# Substitutions in a nanobody against a Hyphomicrobium META domain-containing protein

Target, a META domain-containing protein from Hyphomicrobium: MRAFEYAAVTTLMALALSGPSASAEEDIQIAGVTWLAEDIGGAGVVDNVASTLVIDAAGRASGSGGCNRFNGMAKIEDAKIAFGPLATSRKMCPPAVMDQERKFLQALERTSSFEIEGTFLRLLGEDGVALLRLVKSE

Starting nanobody: QVQLQESGGGLVQAGGSLRLSCAASAALSSLDFTGWYRQAPGKERAAAAAAWNNGGDYAADSVKGRFTISRDNAKNTVYLQMNSLKPEDTAVYYCAALNLRSWTFSYWGQGTQVTVSS

Computed backbone of the complex, before any changes:
Amino acid sequence: MRAFEYAAVTTLMALALSGPSASAEEDIQIAGVTWLAEDIGGAGVVDNVASTLVIDAAGRASGSGGCNRFNGMAKIEDAKIAFGPLATSRKMCPPAVMDQERKFLQALERTSSFEIEGTFLRLLGEDGVALLRLVKSE
Amino acid sequence: QVQLQESGGGLVQAGGSLRLSCAASAALSSLDFTGWYRQAPGKERAAAAAAWNNGGDYAADSVKGRFTISRDNAKNTVYLQMNSLKPEDTAVYYCAALNLRSWTFSYWGQGTQVTVSS
């Protein structure tokens, strides 16, 4: 009886069924992964220009906007996420790269929630509008 | 538009303490995030200590246990208490804030220099 109860309650925690830790697993799923932007505001991305996002376990957000590195803070609660002010380096790149970077960073700052399906991450603004679509890079 | 003004920077010996202040031109209750970023010579500006209005304080590993962020809503002021200062803490310190209701506005102060002499 004890082994069955562990299989129904605790053992299936490795299988992540209906356990009360579902939100903790979603936090881990978005954190610790390098996300690579595929689409910014419905306009795709510039070839060979990577806009990336990593969120660590301490809630630090970092990556590249395309030209410059950025860092700041992220707050995650269930499917909600908000980014604090993003600090960037100050390199100059070609206009198309700078434009992608600006749009990417603005999309992060406007994000209020997220969805993960398989290897894809969508960052959503107010009203559920998709601001970014990213793919797991690692 | 929110204006942020830092004060309290200066020269201090290693092992000493300093308290930075950031006066906001709007009620702190309207700011969902307040934080202190710093930029050391040759380094990127990065978050040192920060707080979300309704939970979750952050401190970078290099300052954890030494730096404490706090708020005084009556004075519309955010503080950074810096203890056990090290020469590596030498940087320009910037106050930053965000109002999620406005979406497009991250606010930054002009910065205050902190120099820790060995």
């Amino acid at each position: 009886m004890r082994a069955f109860e562990y299989a129904a309650v605790t053992t299936l925690m490795a299988l992540a069924l209906s356990g009360p830790s579902a939100s903790a697993e979603e936090d881990i799923q978005i954190a610790g992964v390098t996300w690579l932007a595929e689409d910014i505001g419905g306009a795709g991305v510039v070839d060979n220009v990577a806009s990336t996002l990593v969120i660590d376990a301490a809630g630090r957000a970092s990556g590249s906007g395309g030209c410059n590195r950025f860092n700041g803070m992220a707050k995650i609660e269930d499917a909600k996420i908000a980014f604090g002010p993003l600090a960037t380096s100050r390199k100059m790149c070609p206009p198309a790269v700078m434009d992608q970077e600006r749009k990417f960073l603005q999309a992060l700052e406007r994000t209020s929630s997220f969805e993960i399906e398989g290897t894809f991450l969508r960052l959503l603004g107010e009203d559920g509008v998709a601001l970014l679509r990213l793919v797991k890079s690692e | 538009q929110v204006q942020l003004q830092e004060s309290g920077g200066g020269l201090v010996q290693a092992g000493g303490s300093l308290r930075l202040s950031c006066a906001a031109s709007a009620a702190l209750s309207s700011l969902d995030f307040t934080g202190w970023y710093r930029q050391a010579p040759g380094k990127e500006r990065a978050a040192a200590a920060a707080a979300w209005n309704n939970g979750g304080d952050y401190a970078a590993d290099s300052v954890k246990g030494r730096f404490t962020i706090s708020r005084d809503n009556a004075k519309n002021t955010v503080y950074l208490q810096m203890n056990s200062l090290k020469p590596e803490d030498t940087a320009v310190y910037y106050c930053a804030a965000l109002n999620l209701r406005s979406w497009t506005f991250s606010y930054w102060g002009q910065g205050t220099q902190v120099t820790v002499s060995s």

All structures and binding effects described here were computed, not measured. Residues are numbered sequentially along each chain, without an antibody numbering scheme.

The site comprised target strand residues N71 to K75 and the neighbouring stretch from A82 to A87. Binder W52 lay across both segments, while binder F33, Y37, A96, L98, S106 and W108 surrounded target P85. Each variant was made from and compared with the reference, the best design up to that point.

## N54Y

N54Y produced a large predicted loss. In the reference, this CDR2 asparagine hydrogen-bonded to target K75. The variant could not be placed reliably, so a poor fit of the bulkier ring was only a possible explanation.

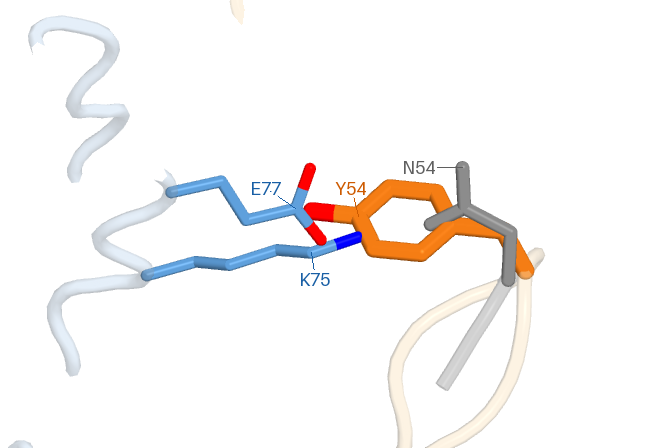
N54Y overlaid on the reference pose near target K75 and E77, with the old side chain gray, the new one orange and target residues blue. The close-ups each come from a single predicted structure, whose polar contacts are dashed; the text follows the consensus of the predictions, so the two can differ.

## A50V

A50V left predicted binding about unchanged and was not kept. The CDR2 alanine had no steady contact, whereas valine reached target M73, and binder E44 also met target R69. The added contacts brought no evident benefit.

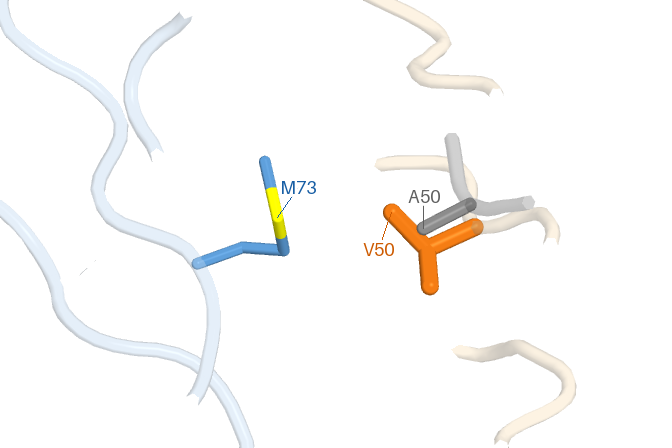
A50V beside target M73.

## W52D

W52D led to a large predicted loss. The CDR2 tryptophan had covered target M73 to K75 and A82 to G84. No dependable pose emerged, plausibly because a small, charged aspartate could not replace that broad, mostly nonpolar surface.

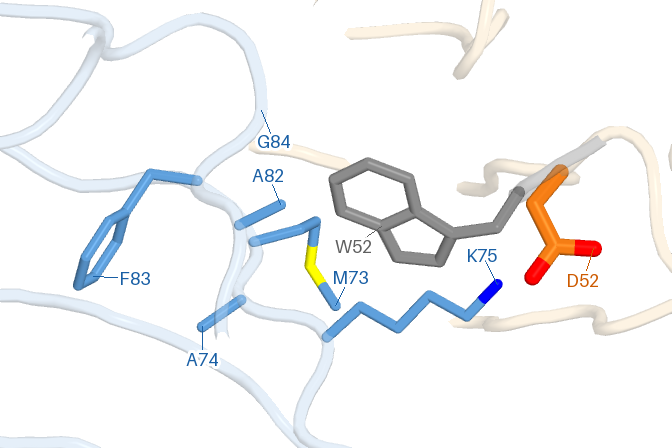
W52D overlaid on the reference pose, with target M73 to K75 and A82 to G84.

## W52I

With W52I, the predicted loss was also large, and the binding mode was uncertain. Isoleucine preserved hydrophobicity but lacked the wide, flat ring that had spanned both target segments, suggesting that size and shape mattered.

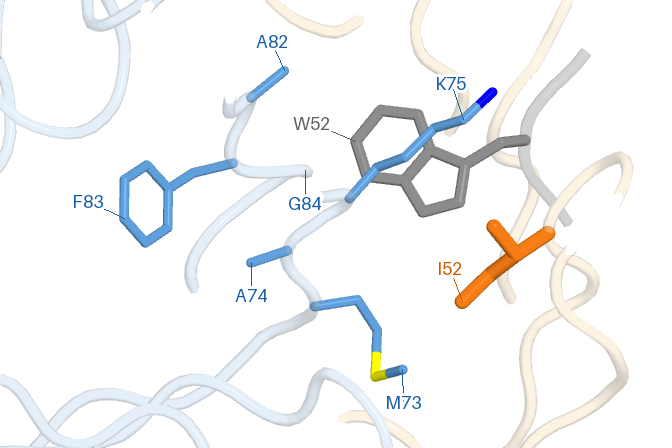
W52I with target M73 to K75 and A82 to G84.

## A96W + A97V + L98D

A96W + A97V + L98D gave a large predicted loss. In CDR3, A96 had rested against target P85, A97 had grazed it, and L98 had covered target G84 and P85. Crowding the proline or burying a charge could have been responsible, but without a reliable pose or single substitutions, the cause stayed open.

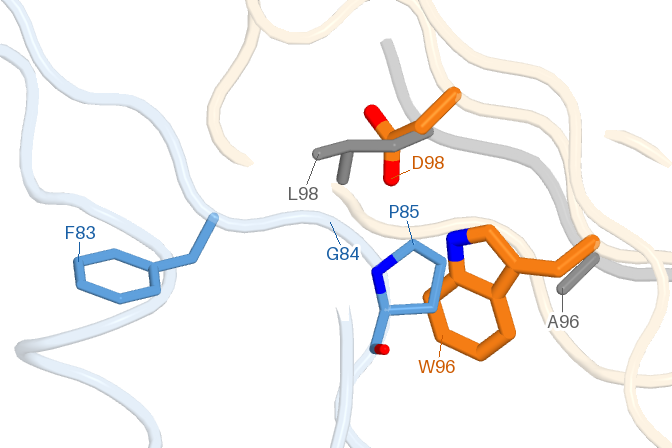
L98D and A96W overlaid on the reference pose near target F83, G84 and P85.

## A50W + W52Y + A96W + W103H

A large predicted loss followed A50W + W52Y + A96W + W103H. Binder A50 had lacked a steady contact, and W103 had only brushed target R110, whereas binder W52 and A96 sat within the interface. No convincing complex was found. Replacing the ring at 52 or introducing two bulky tryptophans may have spoiled the fit.

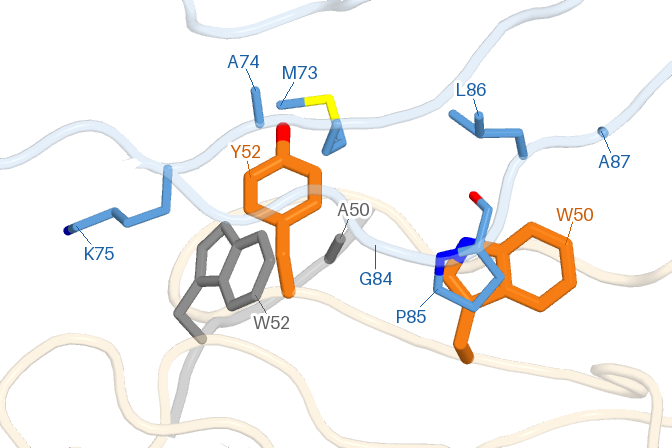
W52Y and A50W with target M73 to K75 and G84 to A87.

## L98N

L98N yielded a predicted gain and became the reference. Asparagine retained leucine's packing against target G84 and P85 and added a hydrogen bond to the target F83 backbone. Binder S106 also gained a hydrogen bond to target E109. A neutral amide probably suited this spot because it could pair with a backbone group, which leucine's side chain could not.

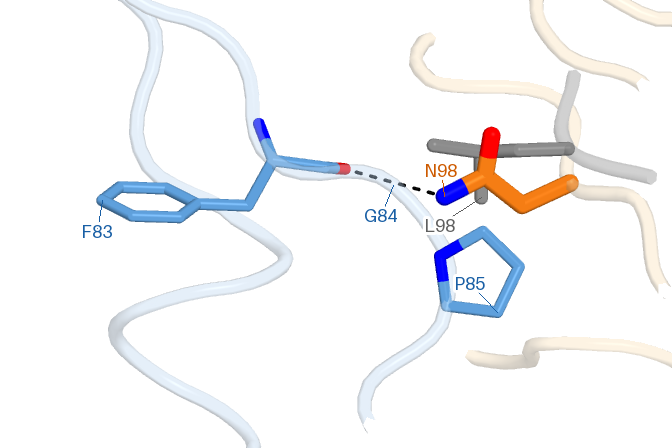
L98N beside target F83, G84 and P85.

## F33L + W52Q + Y58F + L100F

F33L + W52Q + Y58F + L100F incurred a large predicted loss. Binder F33, in CDR1, had touched target M73, G84 and P85; binder Y58 had met target R60 and M73; and binder L100 had met target A82. The new contacts could not be established. Given the earlier single substitutions, removing W52 was a likely contributor.

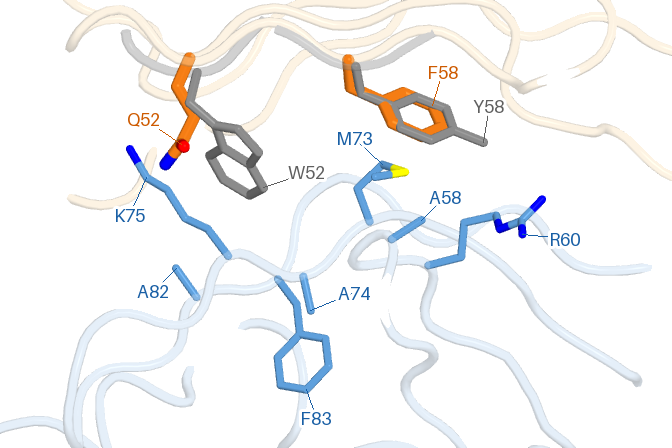
W52Q and Y58F overlaid on the reference pose, with target residues including R60, M73, K75 and F83.

## N54D + Y58Q + W103R + S106T

N54D + Y58Q + W103R + S106T made little predicted difference, so the reference stood. Binder D54 replaced a hydrogen bond to target K75 with a salt bridge, Q58 bonded to the target A74 backbone, and R103 stayed against target R110. However, T106 lacked serine's bond to target E109, and binder N98 lost its bond to target F83. These changes may have cancelled out.

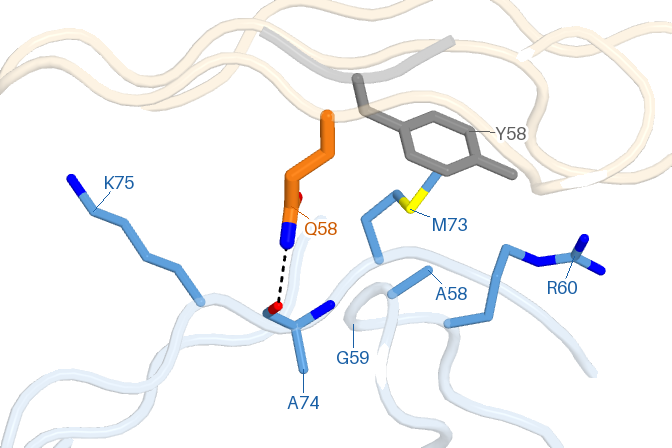
Y58Q with target A58 to R60 and M73 to K75.

## D57I + Y58Q + T104S

D57I + Y58Q + T104S brought a predicted gain, and all three were carried forward. In CDR2, Q58 gave up tyrosine's contact with target R60, kept that with target M73, and hydrogen-bonded to the backbones of target A58 and A74. Binder position 57 had no steady contact before or after, and S104 lost threonine's marginal contact with target E109.

Elsewhere, binder A47 gained a backbone hydrogen bond to target N71, while binder N54 and G55 lost their bonds to target K75. Glutamine's ability to both donate and accept hydrogen bonds offered a plausible explanation, although its effect was not isolated.

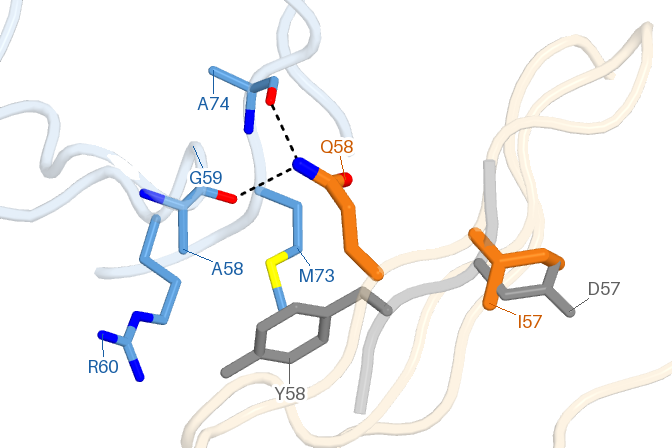
Y58Q and D57I with target A58 to R60, M73 and A74.

## F33M + W52Y + L100F

For F33M + W52Y + L100F, the result was a large predicted loss. The original side chains had together covered target M73 to K75 and A82 to P85, and their replacements gave no trustworthy pose. Tyrosine may have been too small at 52, though the other substitutions could have contributed.

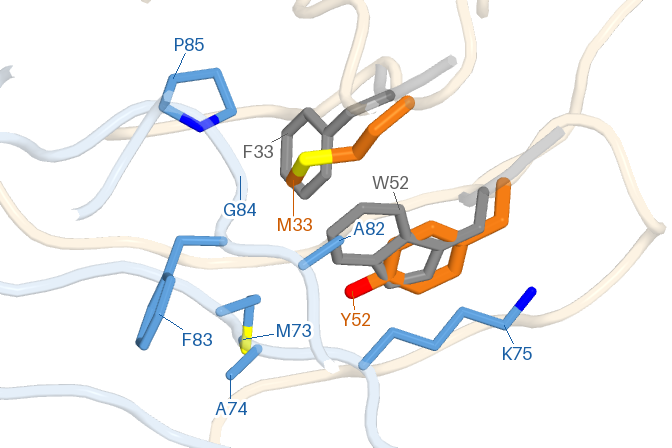
W52Y and F33M with target M73 to K75 and A82 to P85.

## S106A

S106A was roughly neutral in the prediction and was not adopted. Alanine at this CDR3 position still touched target P85 but lacked the hydroxyl that had bonded to target E109. That bond appeared dispensable, as did the contact between binder W52 and target M73, which also disappeared.

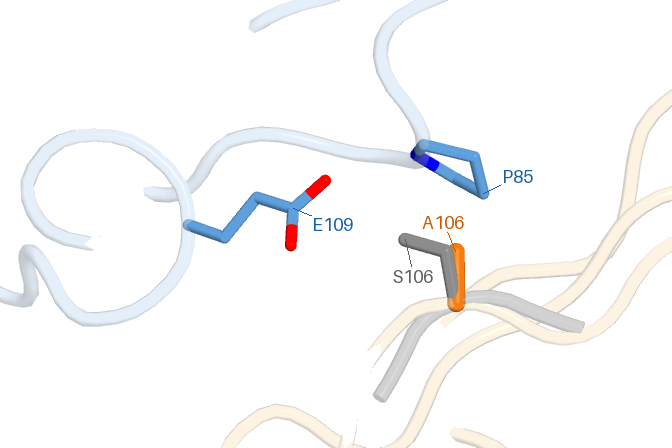
S106A beside target P85 and E109.

## F33W

F33W caused a large predicted loss. Tryptophan remained against target G84 and P85, but neither it nor binder W52 touched target M73. Binder Q58 lost its bond to target A58, while N54 regained one to target K75. The larger ring may have shifted CDR2 unfavourably, although the contacts alone did not explain so large an effect.

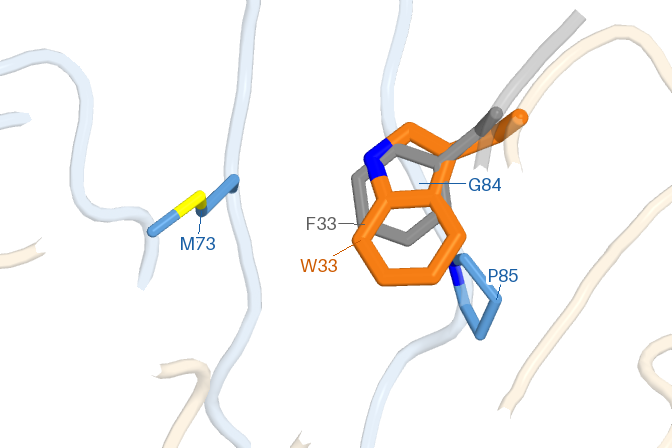
F33W beside target M73, G84 and P85.

## F33G + W52D + N98W + W103Y

F33G + W52D + N98W + W103Y resulted in a large predicted loss. The variant removed two aromatic side chains from the interface, the amide bonded to target F83, and the tryptophan against target R110. Its placement was unresolved. W52D had been damaging alone, so little could be inferred about the others.

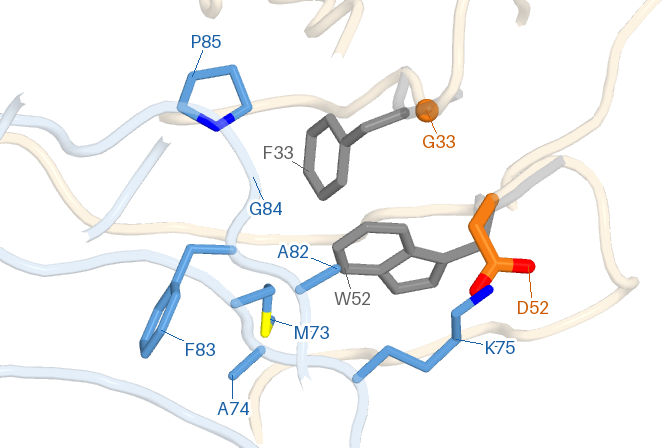
W52D and F33G overlaid on the reference pose, with target M73 to K75 and A82 to P85.

## N54D + A59Y + N98R + S106A

A predicted gain made N54D + A59Y + N98R + S106A the new reference. Binder R98 preserved the bond to the target F83 backbone and also reached target E109, adding packing and a hydrogen bond. Binder A106 kept only its contact with target P85. In CDR2, D54 formed a salt bridge with target K75, where asparagine had lacked a steady contact, despite the nearby negative charge of target E77. Binder Y59 made a backbone hydrogen bond to target R60, whereas alanine had merely grazed target M73.

Arginine's reach and the new charge pair plausibly helped, but neither was tested alone, and N54D had also appeared in a neutral variant. Binder F33 and W52 both lost contact with target M73, suggesting that this alone had not caused the F33W result.

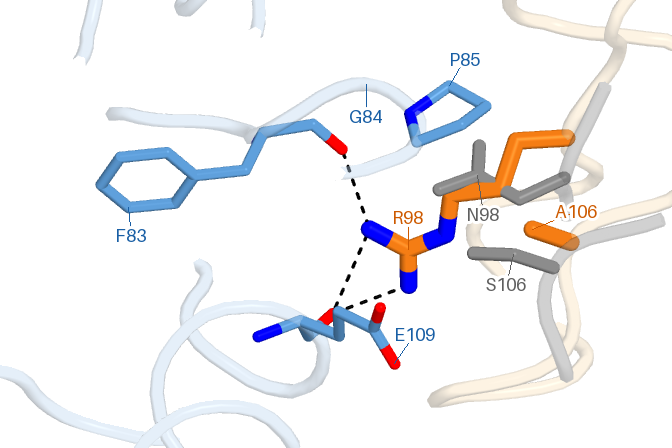
N98R and S106A with target F83, G84, P85 and E109.

## W52F

W52F showed a large predicted loss. Tryptophan had contacted target A74, K75, A82 and F83, but phenylalanine reached only K75, and binder Y59 lost its bond to target R60. The smaller ring apparently could not bridge the two strands.

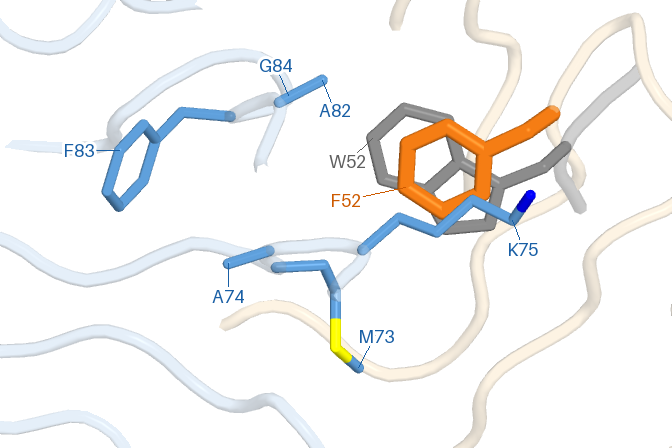
W52F with target M73 to K75 and A82 to G84.

## The final design and what the predictions favored

The best design carried N54D + D57I + Y58Q + A59Y + L98R + T104S + S106A. It showed a large predicted gain over the start, with a confidently modelled interface.

Final sequence: QVQLQESGGGLVQAGGSLRLSCAASAALSSLDFTGWYRQAPGKERAAAAAAWNDGGIQYADSVKGRFTISRDNAKNTVYLQMNSLKPEDTAVYYCAARNLRSWSFAYWGQGTQVTVSS

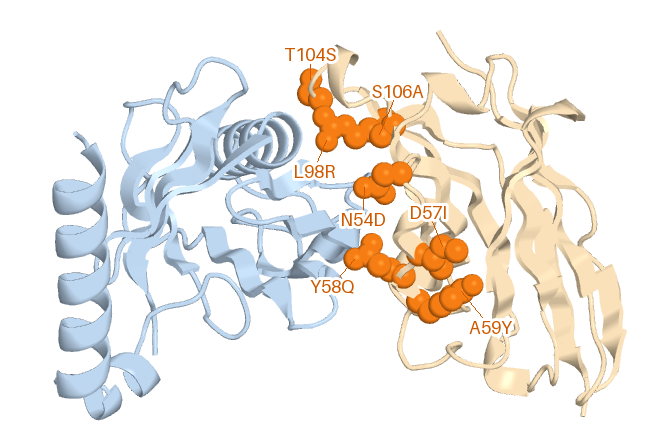
The final complex, with the target pale blue, the binder pale orange and side chains that differ from the start as orange spheres.

The predictions favored tryptophan at binder position 52, spanning two target strands, and phenylalanine at 33, against target G84 and P85. Binder Y37, W108 and small residues at 96 and 106 completed the packing around that proline.

Around this core, the better designs offered polar side chains to the target backbone: asparagine or arginine at 98 for target F83, and glutamine at 58 for target A58 and A74. Aspartate at 54 complemented target K75. Of these, only asparagine at 98 was tested alone.

The predictions argued against replacing binder W52, even with another aromatic residue, and against tryptophan at 33 or tyrosine at 54. Tryptophan at 96 and aspartate or tryptophan at 98 were also suspect, though only on evidence from combined substitutions.